# Shaping a minibinder against a Listeria SseB C-terminal domain protein

The target was the enhanced serine sensitivity protein SseB C-terminal domain-containing protein of Listeria monocytogenes, possibly just one domain of it. The site comprised an exposed strand, the loop leading into it and a neighboring helix. All structures and binding outcomes described here were computed, not measured.

Target sequence: FLEEEMLNIKSGEQLSIGLPENVPRLLENNLITYFEKNQKINSAYLLQILRRQRDKSLLLVVDFNGGEDEFQRMVRELEMSITTEDIFEVISLDTDFSKEITEGKTPIYNKQ

Starting binder, 90 residues: SDEVVERARELRRRVKAEYEELKRRGDLEAFLRRWEEEYLPEALRIDAEARRIMREVPPEELEVENFIFIFELPNGWIGAYALPVVRLRR

Here is the predicted structure of the unmutated complex.
């Protein structure tokens, strides 16, 4: 599997990606709680996607030390453990794209 | 369809060259203006032609590849655009 499949940039789509302005404290806490329980997660970034038509979604970029099957299991577990009104997408920190959008940003979680 | 491919390649070359120059000079505002006023409108025209071809030619005779444009924005965000490029399958 290609990690880029987790973030689907459709043909002809324009988007911008950056740090979210307002993250619900409950969401952030739930994410960190999950990350602390999964030893294969080294770090994670929480970003925001704005699409041209003003649709908003959150994007989680995860530095994950495991295979694709394990990554997909992690995604399913994460989705079951949180509740959000925003569209929520998860990708791995292992492509040029994922590295470009996280460069210079502070992760919300680092494994100690 | 060769014409669409060449238009897309030329656009990519122009955008890359100007982005690199303006980023080096620290003038991403100028790049964003050129993107919005010139490059994106041209990309949308190429996209429209690619979509016309996709309606007229059976899918099994086409290859579709996205040219991905990625650039830093003045506000520190990352902008991205996916331009579909259509060519005849060999």
């Amino acid at each position: 599997f290609l990690e880029e499949e987790m973030l689907n940039i459709k043909s002809g789509e324009q988007l911008s990606i950056g740090l979210p302005e307002n993250v619900p404290r409950l969401l952030e806490n739930n994410l960190i709680t999950y990350f602390e329980k999964n030893q294969k997660i080294n770090s994670a970034y929480l970003l925001q996607i704005l699409r041209r038509q003003r649709d908003k979604s959150l994007l989680l970029v995860v530095d994950f030390n495991g295979g694709e099957d394990e990554f997909q299991r992690m995604v399913r577990e994460l989705e079951m453990s949180i509740t959000t009104e925003d569209i929520f997408e998860v990708i791995s920190l292992d492509t040029d794209f994922s590295k470009e959008i996280t460069e210079g940003k502070t992760p919300i979680y680092n494994k100690q | 369809s060769d014409e669409v491919v060449e238009r897309a390649r030329e656009l990519r070359r122009r955008v890359k060259a100007e982005y690199e120059e303006l980023k080096r000079r620290g003038d991403l505002e100028a790049f964003l203006r050129r993107w919005e006023e010139e490059y994106l409108p041209e990309a949308l025209r190429i996209d429209a032609e690619a979509r016309r071809i996709m309606r007229e030619v059976p899918p099994e005779e086409l290859e579709v590849e996205n040219f991905i444009f990625i650039f830093e924005l003045p506000n520190g965000w990352i902008g991205a655009y996916a331009l579909p490029v259509v060519r005849l399958r060999r």

In the starting model, the binder's second strand paired with target G12 to I17 through backbone hydrogen bonds from residues 78, 80 and 82. Binder I70 and I78 reached F97 and I101 on the target helix. Each step mutated the working design, meaning the top-ranked binder at that point, and was compared with it.

## The paired strand and its flanks

Step 1, Y81Q/A82I, ranked about level with the start. Glutamine exchanged the tyrosine's broad contact with target G12, E13 and Q14 for hydrogen bonds to all three. I82 reached target I9 but lost the backbone bond to E13, so gains and losses may have cancelled. The starting binder remained the working design.

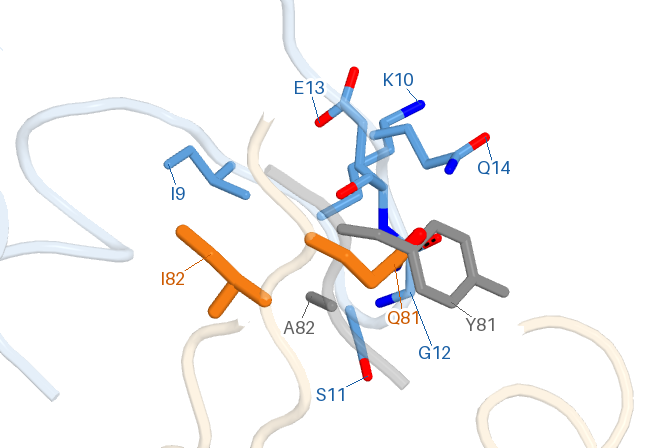
Y81Q and A82I beside target I9 to Q14, with old side chains in gray, new ones in orange and target residues in blue. Here and below, any dashes link polar atoms that lie close in one sampled model; the description keeps to bonds found in a majority of the models.

Step 2, W77S/Y81L, underperformed in silico and was dropped. W77, on the second strand, had covered target S16, I17, G18, Q48 and L50, a surface that serine is too small to span. The variant had no reliable bound model, and the two mutations could not be judged separately.

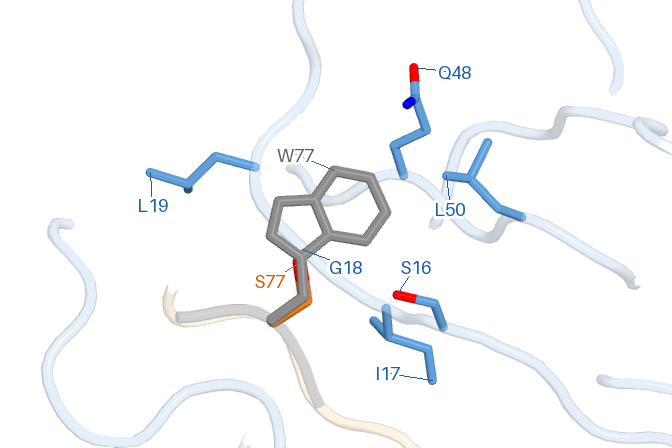
W77S beside target S16 to L19, Q48 and L50.

D47A/A80G, in step 3, ranked far lower and was discarded, with its placement on the target uncertain. D47, on the second helix, had only grazed target G12, whereas A80 had both bonded to the backbone of target L15 and touched its side chain. Glycine removes that methyl group and can loosen a strand, making A80G the likelier cause.

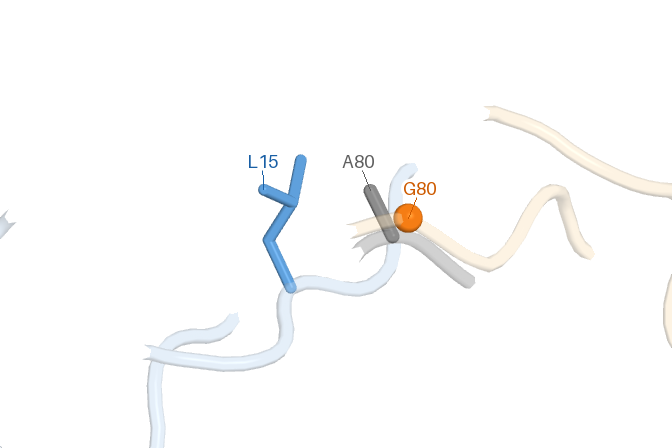
A80G beside target L15.

Step 4, I78S/A80W, made no appreciable difference to the ranking and was not kept. Serine retained the backbone bond to target I17 but lost I101, while tryptophan spread from target L15 to I17, F97, E100 and I101. The large ring perhaps made up for the smaller neighbor, though binder I70 also lost its contact with target F97.

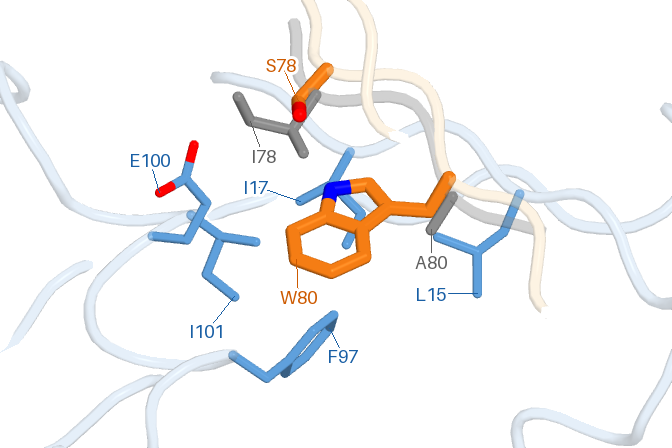
I78S and A80W among target L15, I17, F97, E100 and I101.

With L40Q/I78V in step 5, predicted binding was essentially unchanged, as was the working design. Position 40, on the second helix, went from resting against target Q14 to hydrogen bonding with it. Valine, a good strand former like isoleucine, preserved both contacts with target I17 and I101.

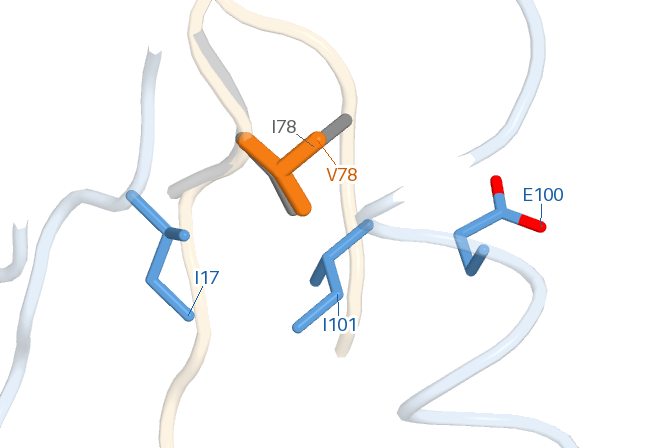
I78V near target I17, E100 and I101.

Step 6, N66H/W77V, underperformed by a wide margin in silico and was set aside. N66, on the first strand, had hydrogen bonded to target S11. No trustworthy complex emerged, but valine, though hydrophobic, probably could not replace the tryptophan's broad face.

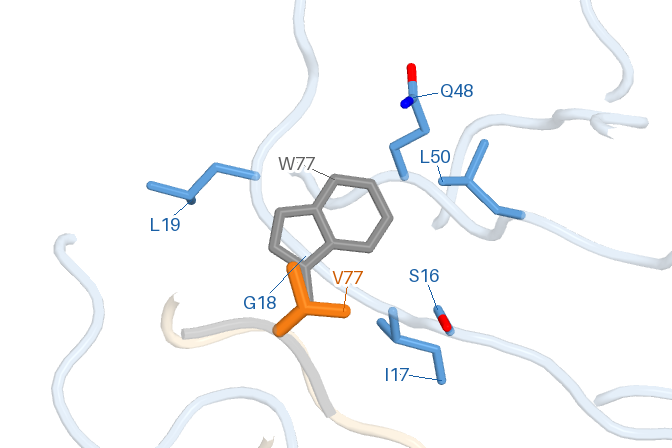
W77V beside target S16 to L19, Q48 and L50.

W77E/Y81F, step 7, was predicted to impair binding and was also left behind. Y81F removed only a hydroxyl, while W77E put a charge where a ring had lain against target I17 and L50. That suggested position 77 was responsible, although there was no dependable bound model to check.

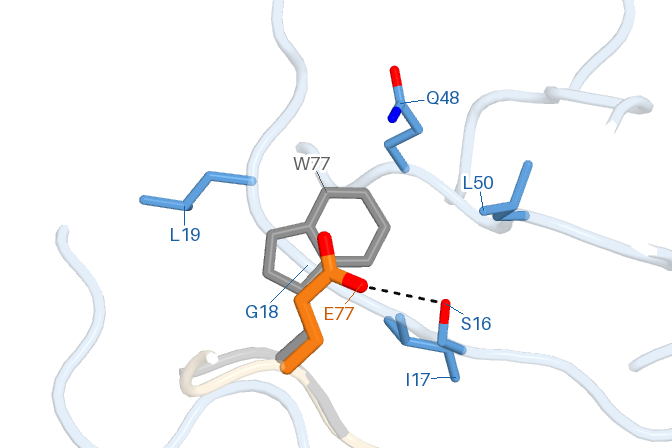
W77E beside target S16 to L19, Q48 and L50.

## Position 78 and the target helix

Step 8, R51L/I78W, ranked on a par with the working design and did not replace it. On the second helix, leucine gave up the arginine's hydrogen bond to the target S11 backbone and found no lasting partner. W78 kept the contacts with target I17 and I101 and added one with E100, showing room for a ring here.

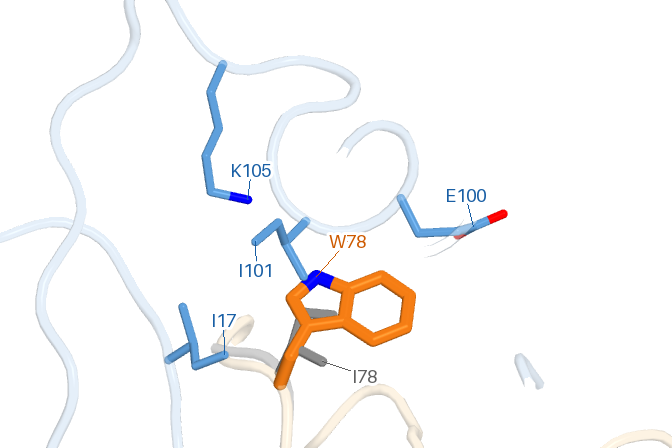
I78W near target I17, E100, I101 and K105.

Step 9, I78V/Y81Q, ranked lower and was dropped, with no convincing placement on the target. Each mutation had appeared earlier in a neutral pair, so the known contacts did not explain this result. Evidently, tolerance in one combination need not carry over to another.

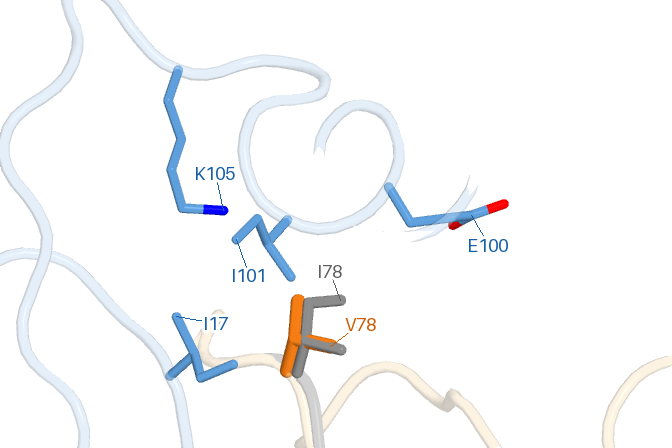
I78V near target I17, E100, I101 and K105.

In step 10, I78H/P84G outperformed the starting binder in silico and became the working design. Histidine retained the contacts with target I17 and I101 while also lying against E100 and hydrogen bonding to it. A ring that can donate a hydrogen bond suits this border between greasy and acidic surface.

At the end of the strand, proline's contact with target S11 became a backbone hydrogen bond from glycine, which has the amide hydrogen that proline lacks. Binder Y19, on the first helix, also bonded to target E100, and binder I68 reached target F97, while binder W35 lost its bond to target Q14. Either mutation, or both, could have produced the gain.

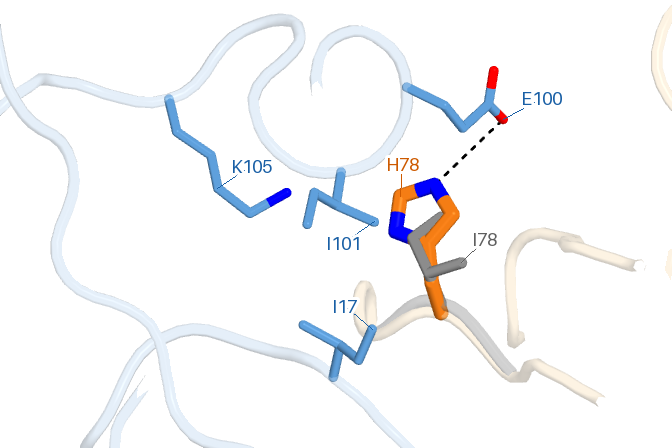
I78H near target I17, E100, I101 and K105.

## The two strands, from the target loop to its helix

Step 11, Y81F/A82V, left the ranking about where it was and was not adopted. Phenylalanine covered target G12 to Q14 as tyrosine had, suggesting the hydroxyl mattered little. Valine kept the contact with target I9 but, like isoleucine earlier, lost the backbone bond to E13. Binder W35 regained its bond to target Q14, while binder H78 lost its bond to target E100.

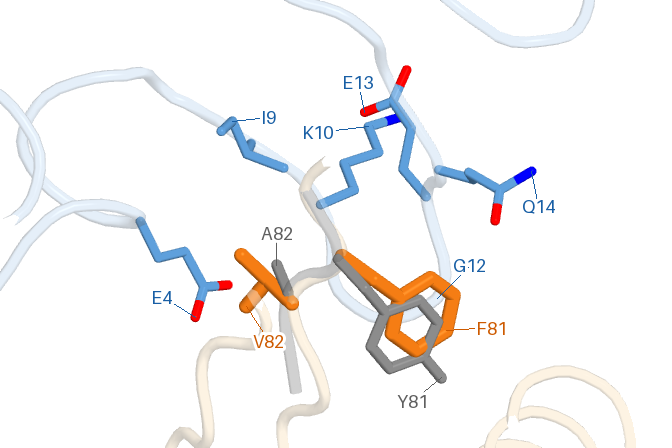
Y81F and A82V near target I9 and G12 to Q14.

N66H/A80F was predicted to impair binding in step 12 and was discarded. N66 had by then been resting against target L2, whereas histidine only brushed target E4. F80 added target F97 to its L15 contacts, but the bond between binder H78 and target E100 disappeared. The bulkier ring may have shifted its neighbors, though N66H had also appeared in an earlier lower-ranked pair.

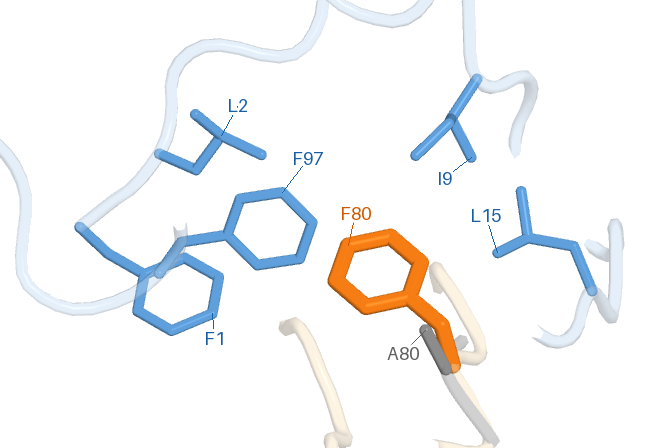
A80F near target I9, L15 and F97.

Step 13, I70T/H78Y, ranked lower and was not kept. I70, on the first strand, had been nestled against target F97, E100 and I101. Threonine kept F97 and hydrogen bonded to E100, but lost I101. Tyrosine covered the same residues as histidine without bonding to target E100, and binder Y19 lost that bond too. The new polar contact apparently did not repay these losses.

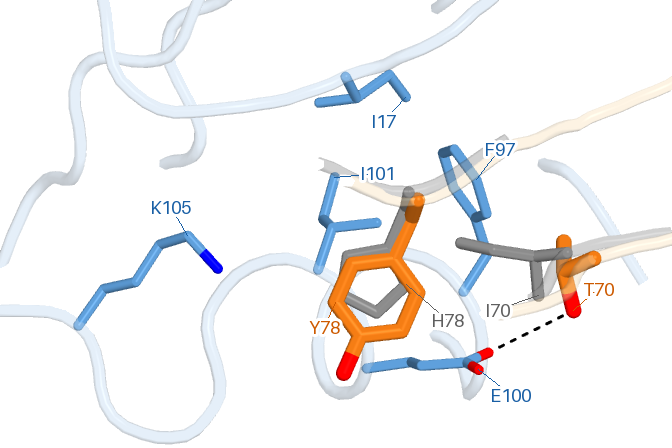
I70T and H78Y near target I17, F97, E100 and I101.

I70T/L83W, step 14, underperformed in silico, leaving the working design in place. This time threonine touched only target E100, losing F97 and I101, and the bonds from binder Y19 and H78 to that glutamate vanished. Tryptophan at 83 skimmed target S11 just as leucine had. Both I70T variants thus pointed to a need for hydrophobic bulk at 70.

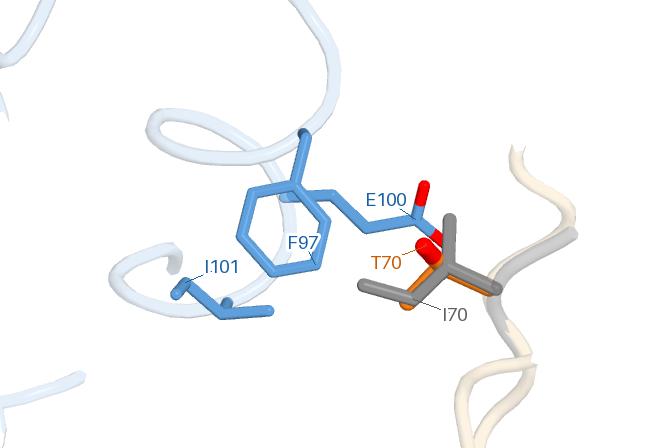
I70T facing target F97, E100 and I101.

Step 15, I70L/A82G, was predicted to improve binding and was carried forward. Leucine maintained the contacts with target F97, E100 and I101. Glycine kept the backbone bonds to target G12 and E13 but gave up the contact with I9, which binder I68 picked up. Removing the methyl may have let the loop settle differently, although a better leucine fit was also possible.

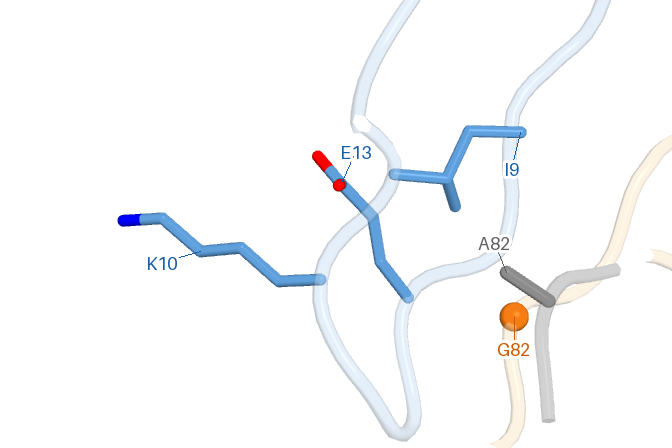
A82G near target I9, K10 and E13.

## The side facing target I9 to Q14

In step 16, I68Y/G82T ranked lower and was dropped. Tyrosine, on the first strand, kept target F97 but lost I9. Threonine took over the I9 contact and lost the backbone bond to target E13, as the other beta-branched residues at 82 had. Those earlier variants had been neutral, so I68Y or the lost bond between binder Y19 and target E100 may also have mattered.

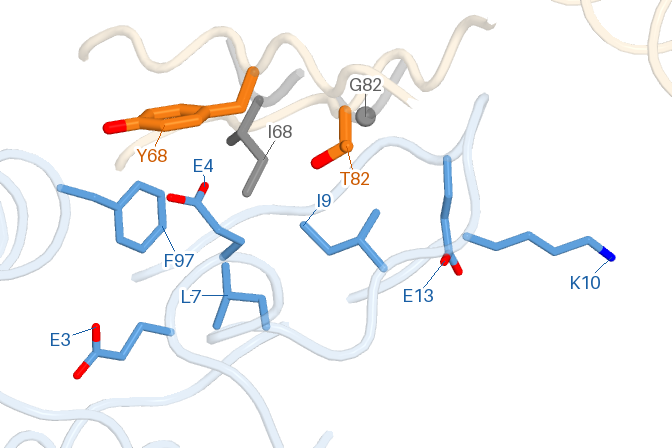
I68Y and G82T near target E4, I9, E13 and F97.

Y81L/L83A underperformed in silico in step 17 and was not retained. Leucine touched target G12 and Q14 as tyrosine had, and position 83 stayed marginal to the interface. These local contacts offered little explanation, although binder Y19 again lost its bond to target E100.

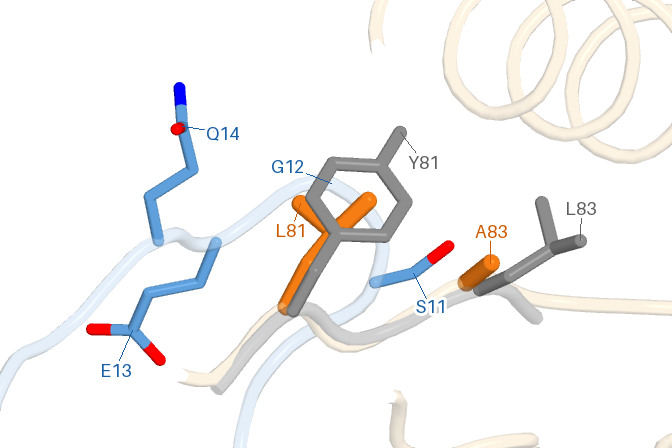
Y81L and L83A along target S11 to Q14.

Step 18, D47L/G79V, ranked higher and became the working design. Leucine gave up the hydrogen bond that the aspartate had by then formed with target S11, and only grazed S11 and G12. G79 had scarcely reached target L15, whereas valine leaned against Q14 and, being strand-favoring, may have stiffened the pairing strand. Binder K23, on the first helix, gained a salt bridge to target E100, and binder W35 again bonded to target Q14. Neither mutation was tested alone.

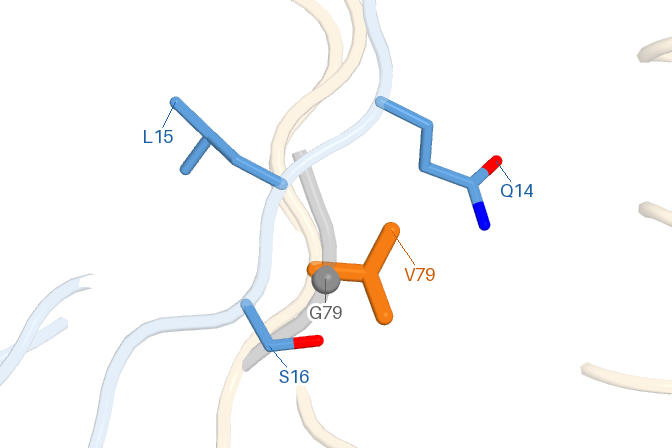
G79V beside target Q14, L15 and S16.

## The resulting interface

The step 18 design was the best overall. It carried D47L/I70L/I78H/G79V/A82G/P84G, ranked far higher than the start and had a confidently predicted interface.

Final sequence: SDEVVERARELRRRVKAEYEELKRRGDLEAFLRRWEEEYLPEALRILAEARRIMREVPPEELEVENFIFLFELPNGWHVAYGLGVVRLRR

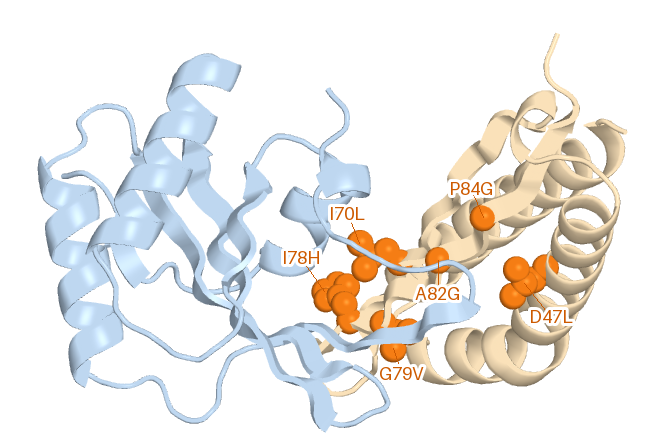
The whole final complex, with the target in pale blue, the binder in pale orange and side chains that differ from the start as orange spheres.

The predictions favored a binder strand that pairs with target G12 to I17 through the backbones of residues 78, 80 and 82. Along it, they favored valine at 79 and an aromatic ring at 81 against target Q14, alanine at 80 against L15, and glycine at 82 and 84 near the target loop. W77 covered target S16 to G18 and L50, and every variant replacing it ranked lower.

On the target helix, the models favored aliphatic side chains at binder 68 and 70 against F97, with 70 also reaching I101. They placed hydrogen bond donors at 19 and 78 beside target E100, and a positive charge at 23 between E100 and E103. Because mutations came in pairs, these preferences remained inferences. The choices the predictions argued against were a small or charged residue at 77, glycine at 80, threonine at 70, and changes that cost binder Y19 its bond to target E100.